# Edits to a minibinder against an IrrE N-terminal-like domain-containing protein

The target is an IrrE N-terminal-like domain-containing protein from Nitrospirota.

Target sequence, possibly a single domain: MGTMLKERKTMLRIPSRVVLPFGYRISVRQLSDAEMDRRDPNADGIWDDENKIIYIRRRLPVTRRRYILAHELGHAWLDWQHRYLDDGKAST

Starting binder sequence: SNTPYAKLTNEGGVEVLEPKENPYTEKLKELLEAKKKGDKEAFKKVKEEIIKDLEEDYKKEGLDFSKDGPKYDPNSSDVLEVFTLVFYHYLEIQ

Predicted starting complex, target first:
Amino acid sequence: MGTMLKERKTMLRIPSRVVLPFGYRISVRQLSDAEMDRRDPNADGIWDDENKIIYIRRRLPVTRRRYILAHELGHAWLDWQHRYLDDGKAST
Amino acid sequence: SNTPYAKLTNEGGVEVLEPKENPYTEKLKELLEAKKKGDKEAFKKVKEEIIKDLEEDYKKEGLDFSKDGPKYDPNSSDVLEVFTLVFYHYLEIQ
Repeated sequence: MGTMLKERKTMLRIPSRVVLPFGYRISVRQLSDAEMDRRDPNADGIWDDENKIIYIRRRLPVTRRRYILAHELGHAWLDWQHRYLDDGKAST
Repeated sequence: SNTPYAKLTNEGGVEVLEPKENPYTEKLKELLEAKKKGDKEAFKKVKEEIIKDLEEDYKKEGLDFSKDGPKYDPNSSDVLEVFTLVFYHYLEIQ
């Protein structure tokens, strides 16, 4: 009992929501290939700044999906910092 | 800095905003400023400091950043790549 469960650092599942400082809420949606292709057939991730949603192509290895989430969070963080910390001078 | 650290979990993404200084936030700001100025040497130096900090953090978790972290271009001046490395680390150790 218990020895069948590897006591490793838990691989992070993809969260459905991320909260950045000051209550900045970002939704995370994992989409089918068809749903993603309707938005952008060449993208594995999309940052929707208007609705504060990150879309991730579901049919990818978990490590790839985590990388994509980190990448889109980078975009979201830059937009957040520009909006709340810098007076319009930040660029990506 | 008053920027709280975002904490991610694999339990559905419930996050607690903490009023703590994020140790990477100040260096990420420095990196962005170096990029804005076109100061390539400052950018390289700050990026190397960030990478060193990531290596130490991975080591504390029993990991090896060169093996367990994302691949990246050591010579790149891409700010978003560095942000990605930092956020990937945050997601991984939770």

All structures and binding effects described here are predicted by computation, not measured in a laboratory.

## Round 1: G13->W

G13->W leaves predicted affinity about the same, so the starting design remains the reference, the best design so far. The binder's loop glycine only grazes target R17. Tryptophan rests on target P15 and forms a backbone hydrogen bond with R17, while in the shifted pose binder E15 pairs with the backbone of target V19. These additions bring no clear benefit.

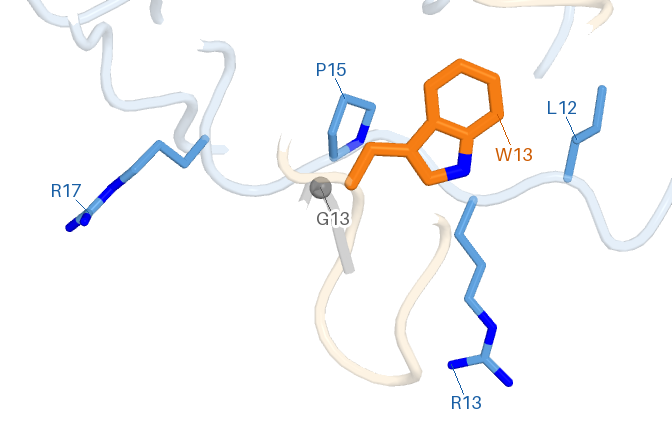
G13->W near target L12, R13, P15 and R17, with the old side chain gray, the new one orange and target residues blue. Dashes in these pictures mark polar contacts in a single prediction; the text follows the consensus of the predictions, so the two can differ.

## Round 2: T84->Y

With T84->Y, predicted affinity decreases sharply. Threonine, in the binder's third helix, fits against target Y67, A70 and H71. The variant cannot be placed reliably, but a large aromatic ring probably lacks room so close to the target helix.

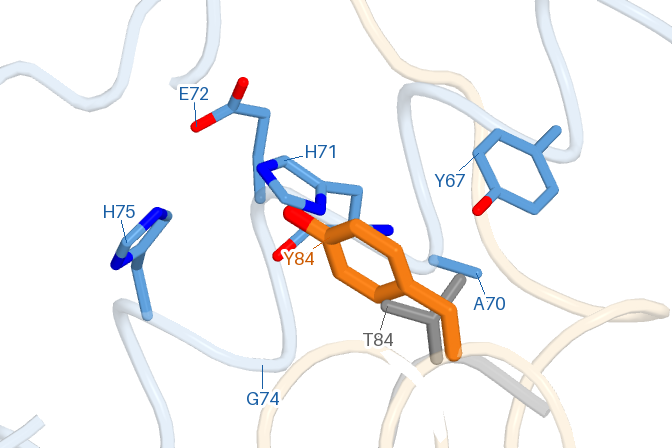
T84->Y, laid onto the earlier pose, beside target Y67, A70, H71 and G74.

## Round 3: F83->M + I93->E

F83->M + I93->E gives a comparable predicted binder and is not retained. Methionine keeps the phenylalanine's contacts with target G74, W77 and L78, suggesting that a ring is dispensable here. The pose shifts, and binder position 93 trades packing against target K9 for a salt bridge with R8.

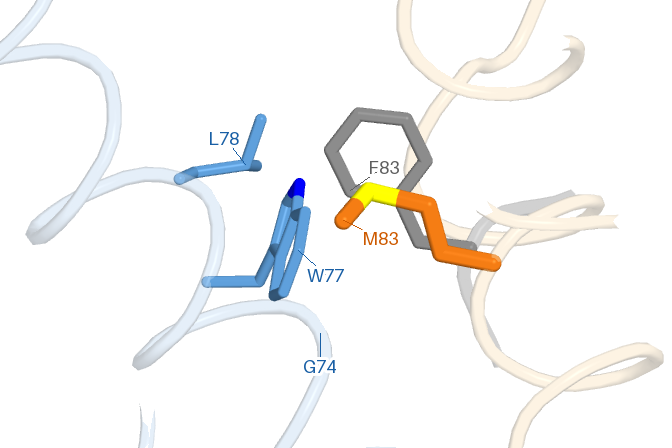
F83->M beside target G74, W77 and L78.

## Round 4: A6->G + E92->L

The modelled interface is no better or worse for A6->G + E92->L, and the reference stands. Binder position 6 has no lasting target contact in either form. As the pose shifts, position 92 in the third helix moves from target R66 to T10.

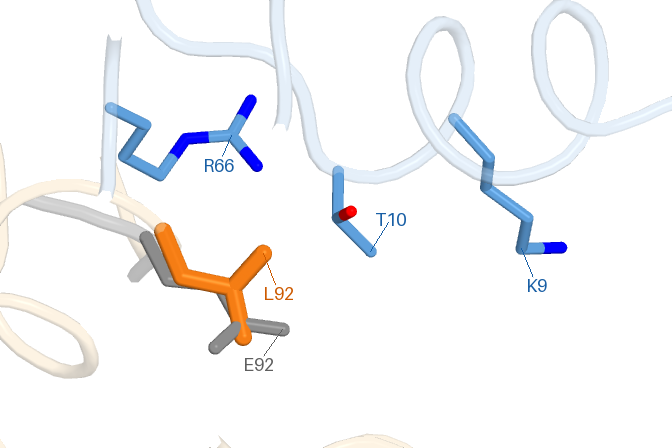
E92->L with target K9, T10 and R66.

## Round 5: T25->M + E92->L

T25->M + E92->L greatly increases predicted affinity and becomes the reference. In the binder's first helix, threonine only brushes target W77, whereas methionine settles against it. Binder L92 meets target T10 and R66, and in the altered pose binder E18 hydrogen-bonds to the backbone of target F22. A long, flexible nonpolar side chain suits a tryptophan ring, and round 4 showed no gain with L92. Methionine is therefore the likelier cause, although neither edit is tested alone.

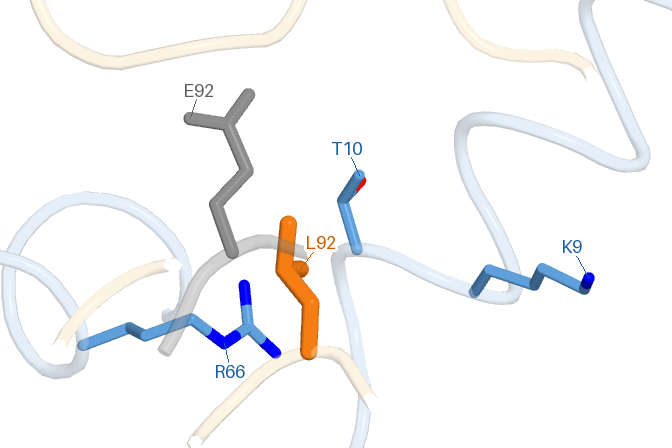
E92->L alongside target K9, T10 and R66.

## Round 6: K29->N + L91->K

After K29->N + L91->K, the design is about as likely to bind, by the model, and neither edit is kept. Binder N29 gains a hydrogen bond to target Q81. Binder L91 lies against target P15, R66, L69 and A70, while lysine merely skims R66. The pose shifts, bringing binder I93 against target L12 and R13, so new contacts may offset the lost packing.

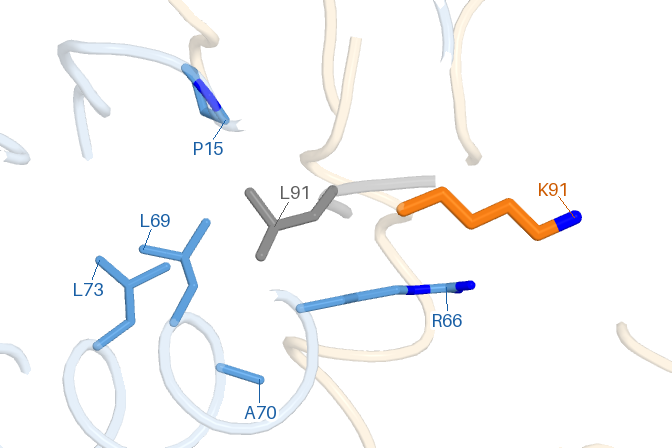
L91->K among target P15, R66, L69, A70 and L73.

## Round 7: L17->K + L80->A

The L17->K + L80->A variant is expected to be a weaker binder. Either residue at binder position 17 makes only glancing contact with target P21. In the third helix, L80 fills the space over target H71, G74 and H75, whereas alanine just reaches L78. Losing this nonpolar bulk is the more plausible cause, though the edits are not separated.

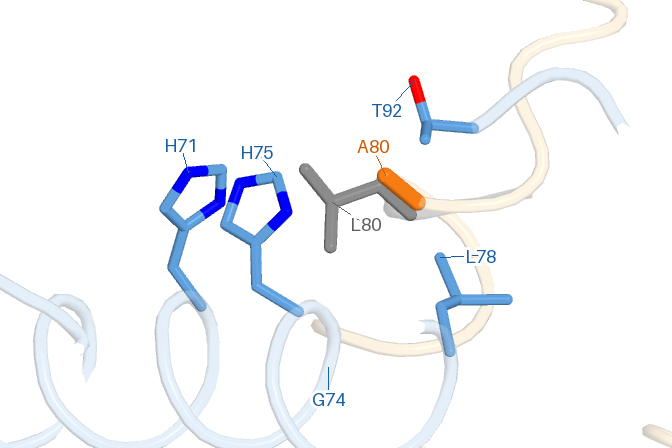
L80->A with target H71, G74, H75 and L78.

## Round 8: Y88->V

Y88->V makes the modelled interface deteriorate severely. Valine retains contact with target Y67 and A70 but no longer reaches R66. Binder L92 also loses target R66, and binder E18 loses its hydrogen bond to target F22. The tyrosine ring probably provides a surface for the long arginine side chain that a short, branched residue cannot.

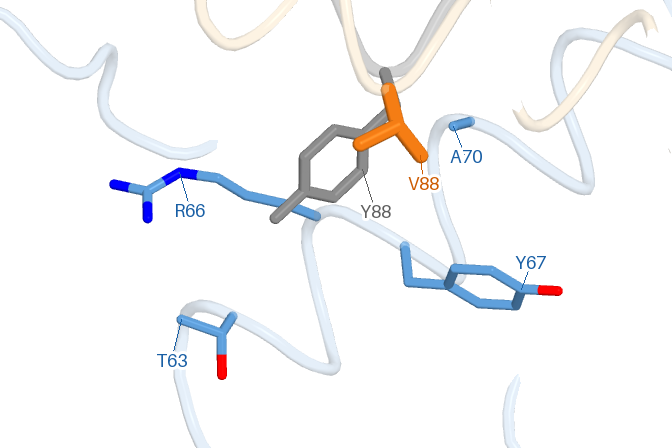
Y88->V near target T63, R66, Y67 and A70.

## Round 9: P19->I

P19->I yields a better predicted binder and is carried forward. Proline, in the binder's third strand, sits against target P21. Isoleucine contacts target L20 and forms a backbone hydrogen bond with V19. The strand pairing rearranges: binder V14 gives up its backbone bonds to target R17 and V19, while binder E15 pairs with target S16 and R17. Proline has no amide hydrogen to donate, so replacing it plausibly lets the strands pair more favorably.

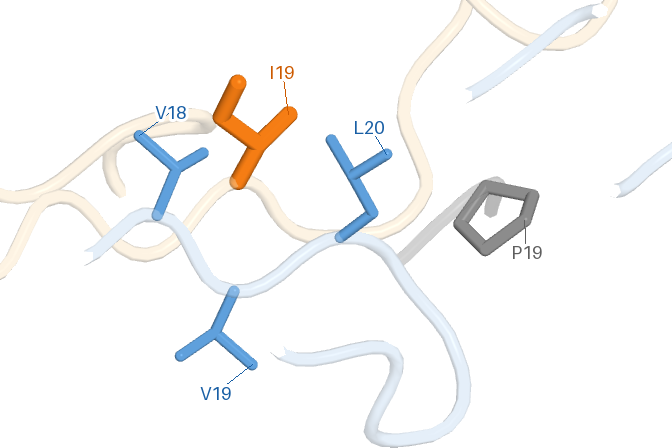
P19->I beside target V18, V19 and L20, with the old binder laid onto the new pose.

## Round 10: K36->N + Y88->E

Predicted affinity decreases with K36->N + Y88->E. Binder position 36 is marginal to the interface before and after. Glutamate at 88 keeps target Y67 and A70 but loses the tyrosine's packing and hydrogen bond with R66, forming no salt bridge in return. Together with round 8, this suggests that the ring's reach matters more than an opposite charge, although N36 may contribute.

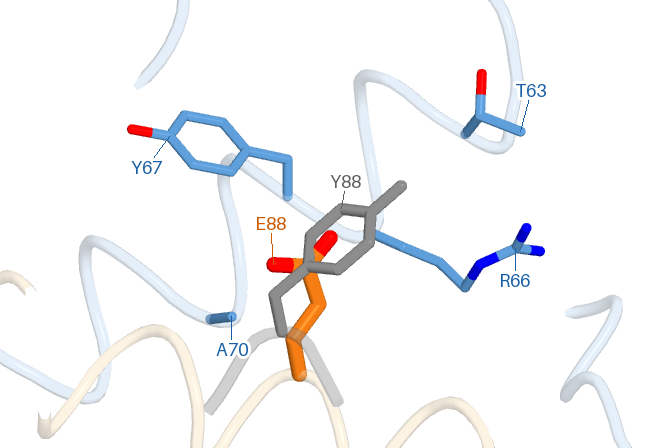
Y88->E near target T63, R66, Y67 and A70.

## Round 11: F83->A + H89->F

The modelled interface improves with F83->A + H89->F, and both edits enter the reference. Binder F83 presses on target G74, W77 and L78, while alanine lightly touches G74 and W77. Binder L32 now reaches target W77 as binder K29 withdraws, and binder I19 moves from target L20 to V18 and P21. Position 89 has no steady target contact either way. Alanine may make room around the tryptophan, or F89 may stabilize the binder itself; the contacts do not settle which.

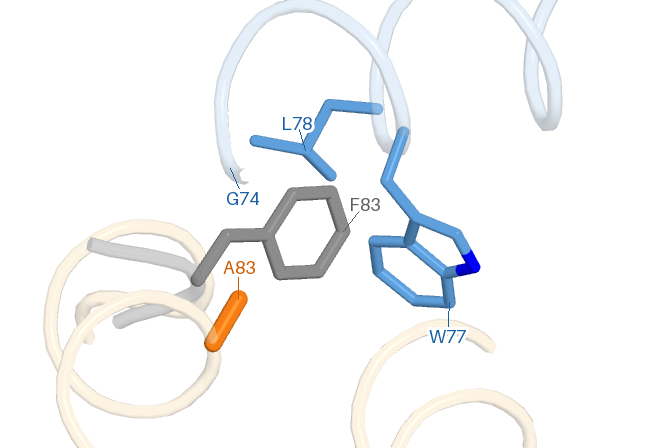
F83->A beside target G74, W77 and L78.

## Round 12: L80->M + T84->H

L80->M + T84->H is less likely to bind, by the model. Methionine keeps target H71, G74 and H75 but loses L78. Histidine preserves the threonine's contacts and adds a hydrogen bond to the backbone of target Y67, yet binder Y88 loses its hydrogen bond to target R66. Extra bulk at 84 may disturb the fit, consistent with round 2, but the methionine could also be responsible.

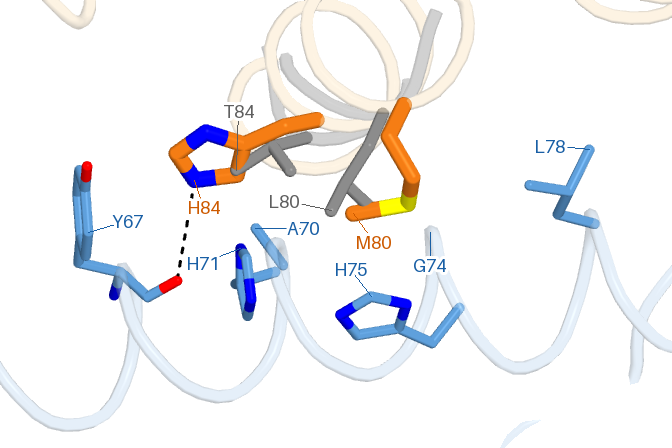
L80->M + T84->H along target Y67, A70, H71, G74, H75 and L78.

## Round 13: E21->K + D68->A

E21->K + D68->A has little effect on predicted affinity, and the reference is unchanged. Binder E21 leans on target F22, whereas lysine only grazes P21 and F22. Binder position 68 makes no persistent contact in either form. Both loop sites appear tolerant.

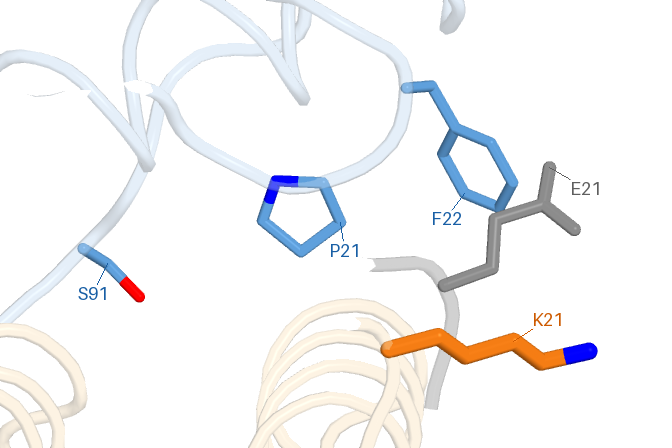
E21->K with target P21, F22 and S91.

## Round 14: L92->V

The L92->V variant is expected to bind about equally well and is not adopted. Leucine lies against target R66, while the shorter valine has only faint contact with M11 and R66. Close packing from this position seems to matter little.

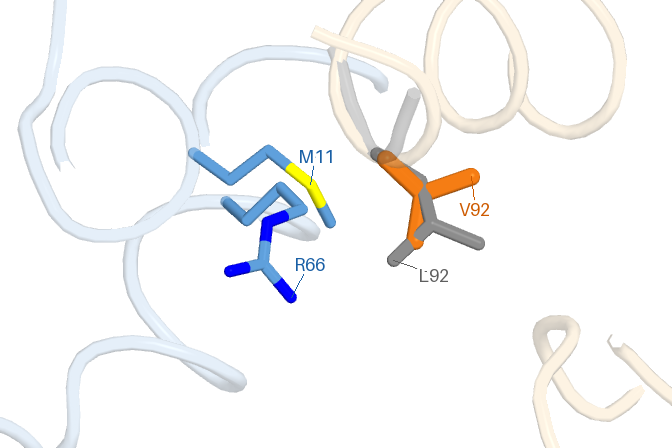
L92->V near target M11 and R66, with the old binder laid onto the new pose.

## Round 15: A83->D + F87->T

A83->D + F87->T produces a far poorer predicted binder. Binder F87 spans target L20, A70, L73, G74 and W77, of which threonine keeps only A70 and L73. Aspartate at 83 stays at the edge of target G74 and W77, placing a charge beside a nonpolar surface. Binder I19 and M25 also lose target P21. Both the missing ring and the cost of shielding a charge from water could explain the decline.

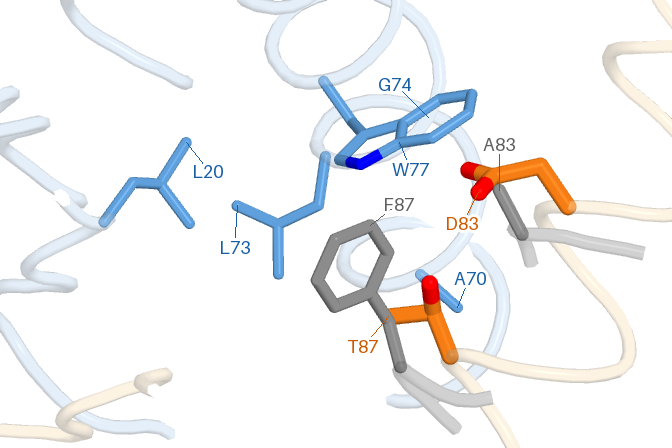
A83->D + F87->T among target L20, A70, L73, G74 and W77.

## Round 16: E15->L

Predicted affinity holds steady with E15->L, so the reference keeps glutamate. Leucine gives up the salt bridge to target R13 but lies against R13 and P15, and the backbone bonds to target S16 and R17 persist. The new packing may compensate, or the salt bridge may be worth little.

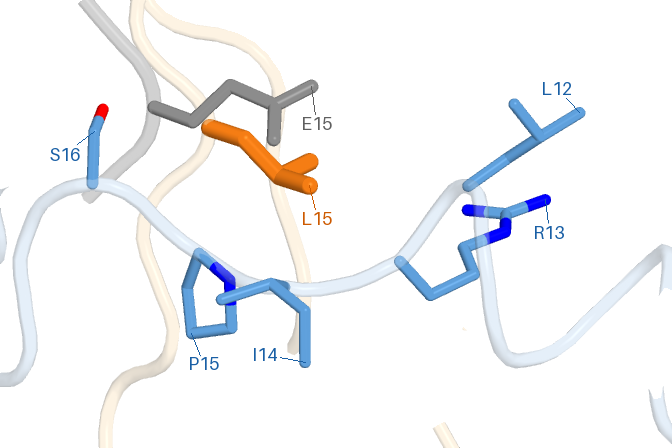
E15->L beside target L12, R13, I14, P15 and S16.

## Round 17: E15->L + K29->G

E15->L + K29->G neither improves nor worsens the modelled interface appreciably, and is set aside. Leucine behaves as in round 16. Binder K29 only skirts target F22, W77 and Q81, and glycine still brushes W77, so there is apparently little to lose.

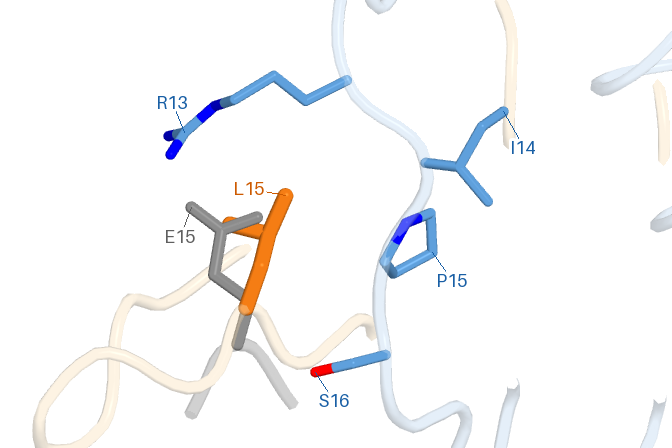
E15->L with target R13, I14, P15 and S16.

## Round 18: E15->K + E21->Q

With E15->K + E21->Q, expected binding is much the same and the reference stays. Lysine loses the packing and salt bridge with target R13 but preserves the backbone bonds to S16 and R17. Glutamine at binder position 21 contacts target F22 as glutamate does. Tolerance of a charge reversal suggests that position 15 acts mainly through its backbone.

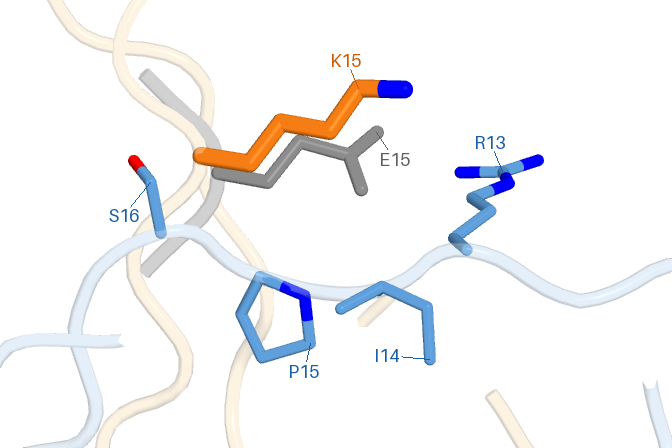
E15->K with target R13, I14, P15 and S16.

## The final design: P19->I + T25->M + F83->A + H89->F + E92->L

The best design overall is the reference from round 11. It is a far better predicted binder than the start, and its interface is modelled with confidence.

Final binder sequence: SNTPYAKLTNEGGVEVLEIKENPYMEKLKELLEAKKKGDKEAFKKVKEEIIKDLEEDYKKEGLDFSKDGPKYDPNSSDVLEVATLVFYFYLLIQ

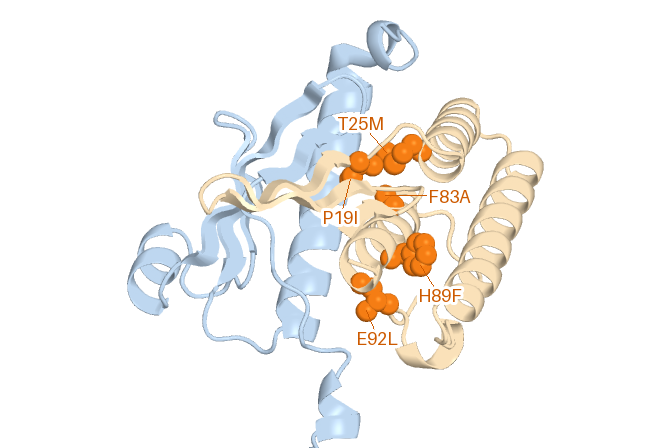
The final complex, with the target pale blue, the binder pale orange and side chains that differ from the start as orange spheres.

The predictions favor a largely nonpolar binder helix laid along the target helix from R66 to L78. On the binder, this means leucine at 80, a compact threonine at 84, phenylalanine at 87 across the hydrophobic patch, and tyrosine at 88 to reach target R66. They also favor nonpolar side chains around target W77, supplied by binder M25, L28 and L32, with alanine sufficient at 83. Binder positions 15 to 19 do best as a strand whose backbone can pair with target S16, R17 and V19, and the side chains at binder 15, 21 and 92 have some freedom.

By the model, the changes to avoid are bulk at binder position 84, loss of the ring at 88 and proline at 19. Paired edits also argue, less directly, against shortening 80 or 87 and against placing a negative charge at 83.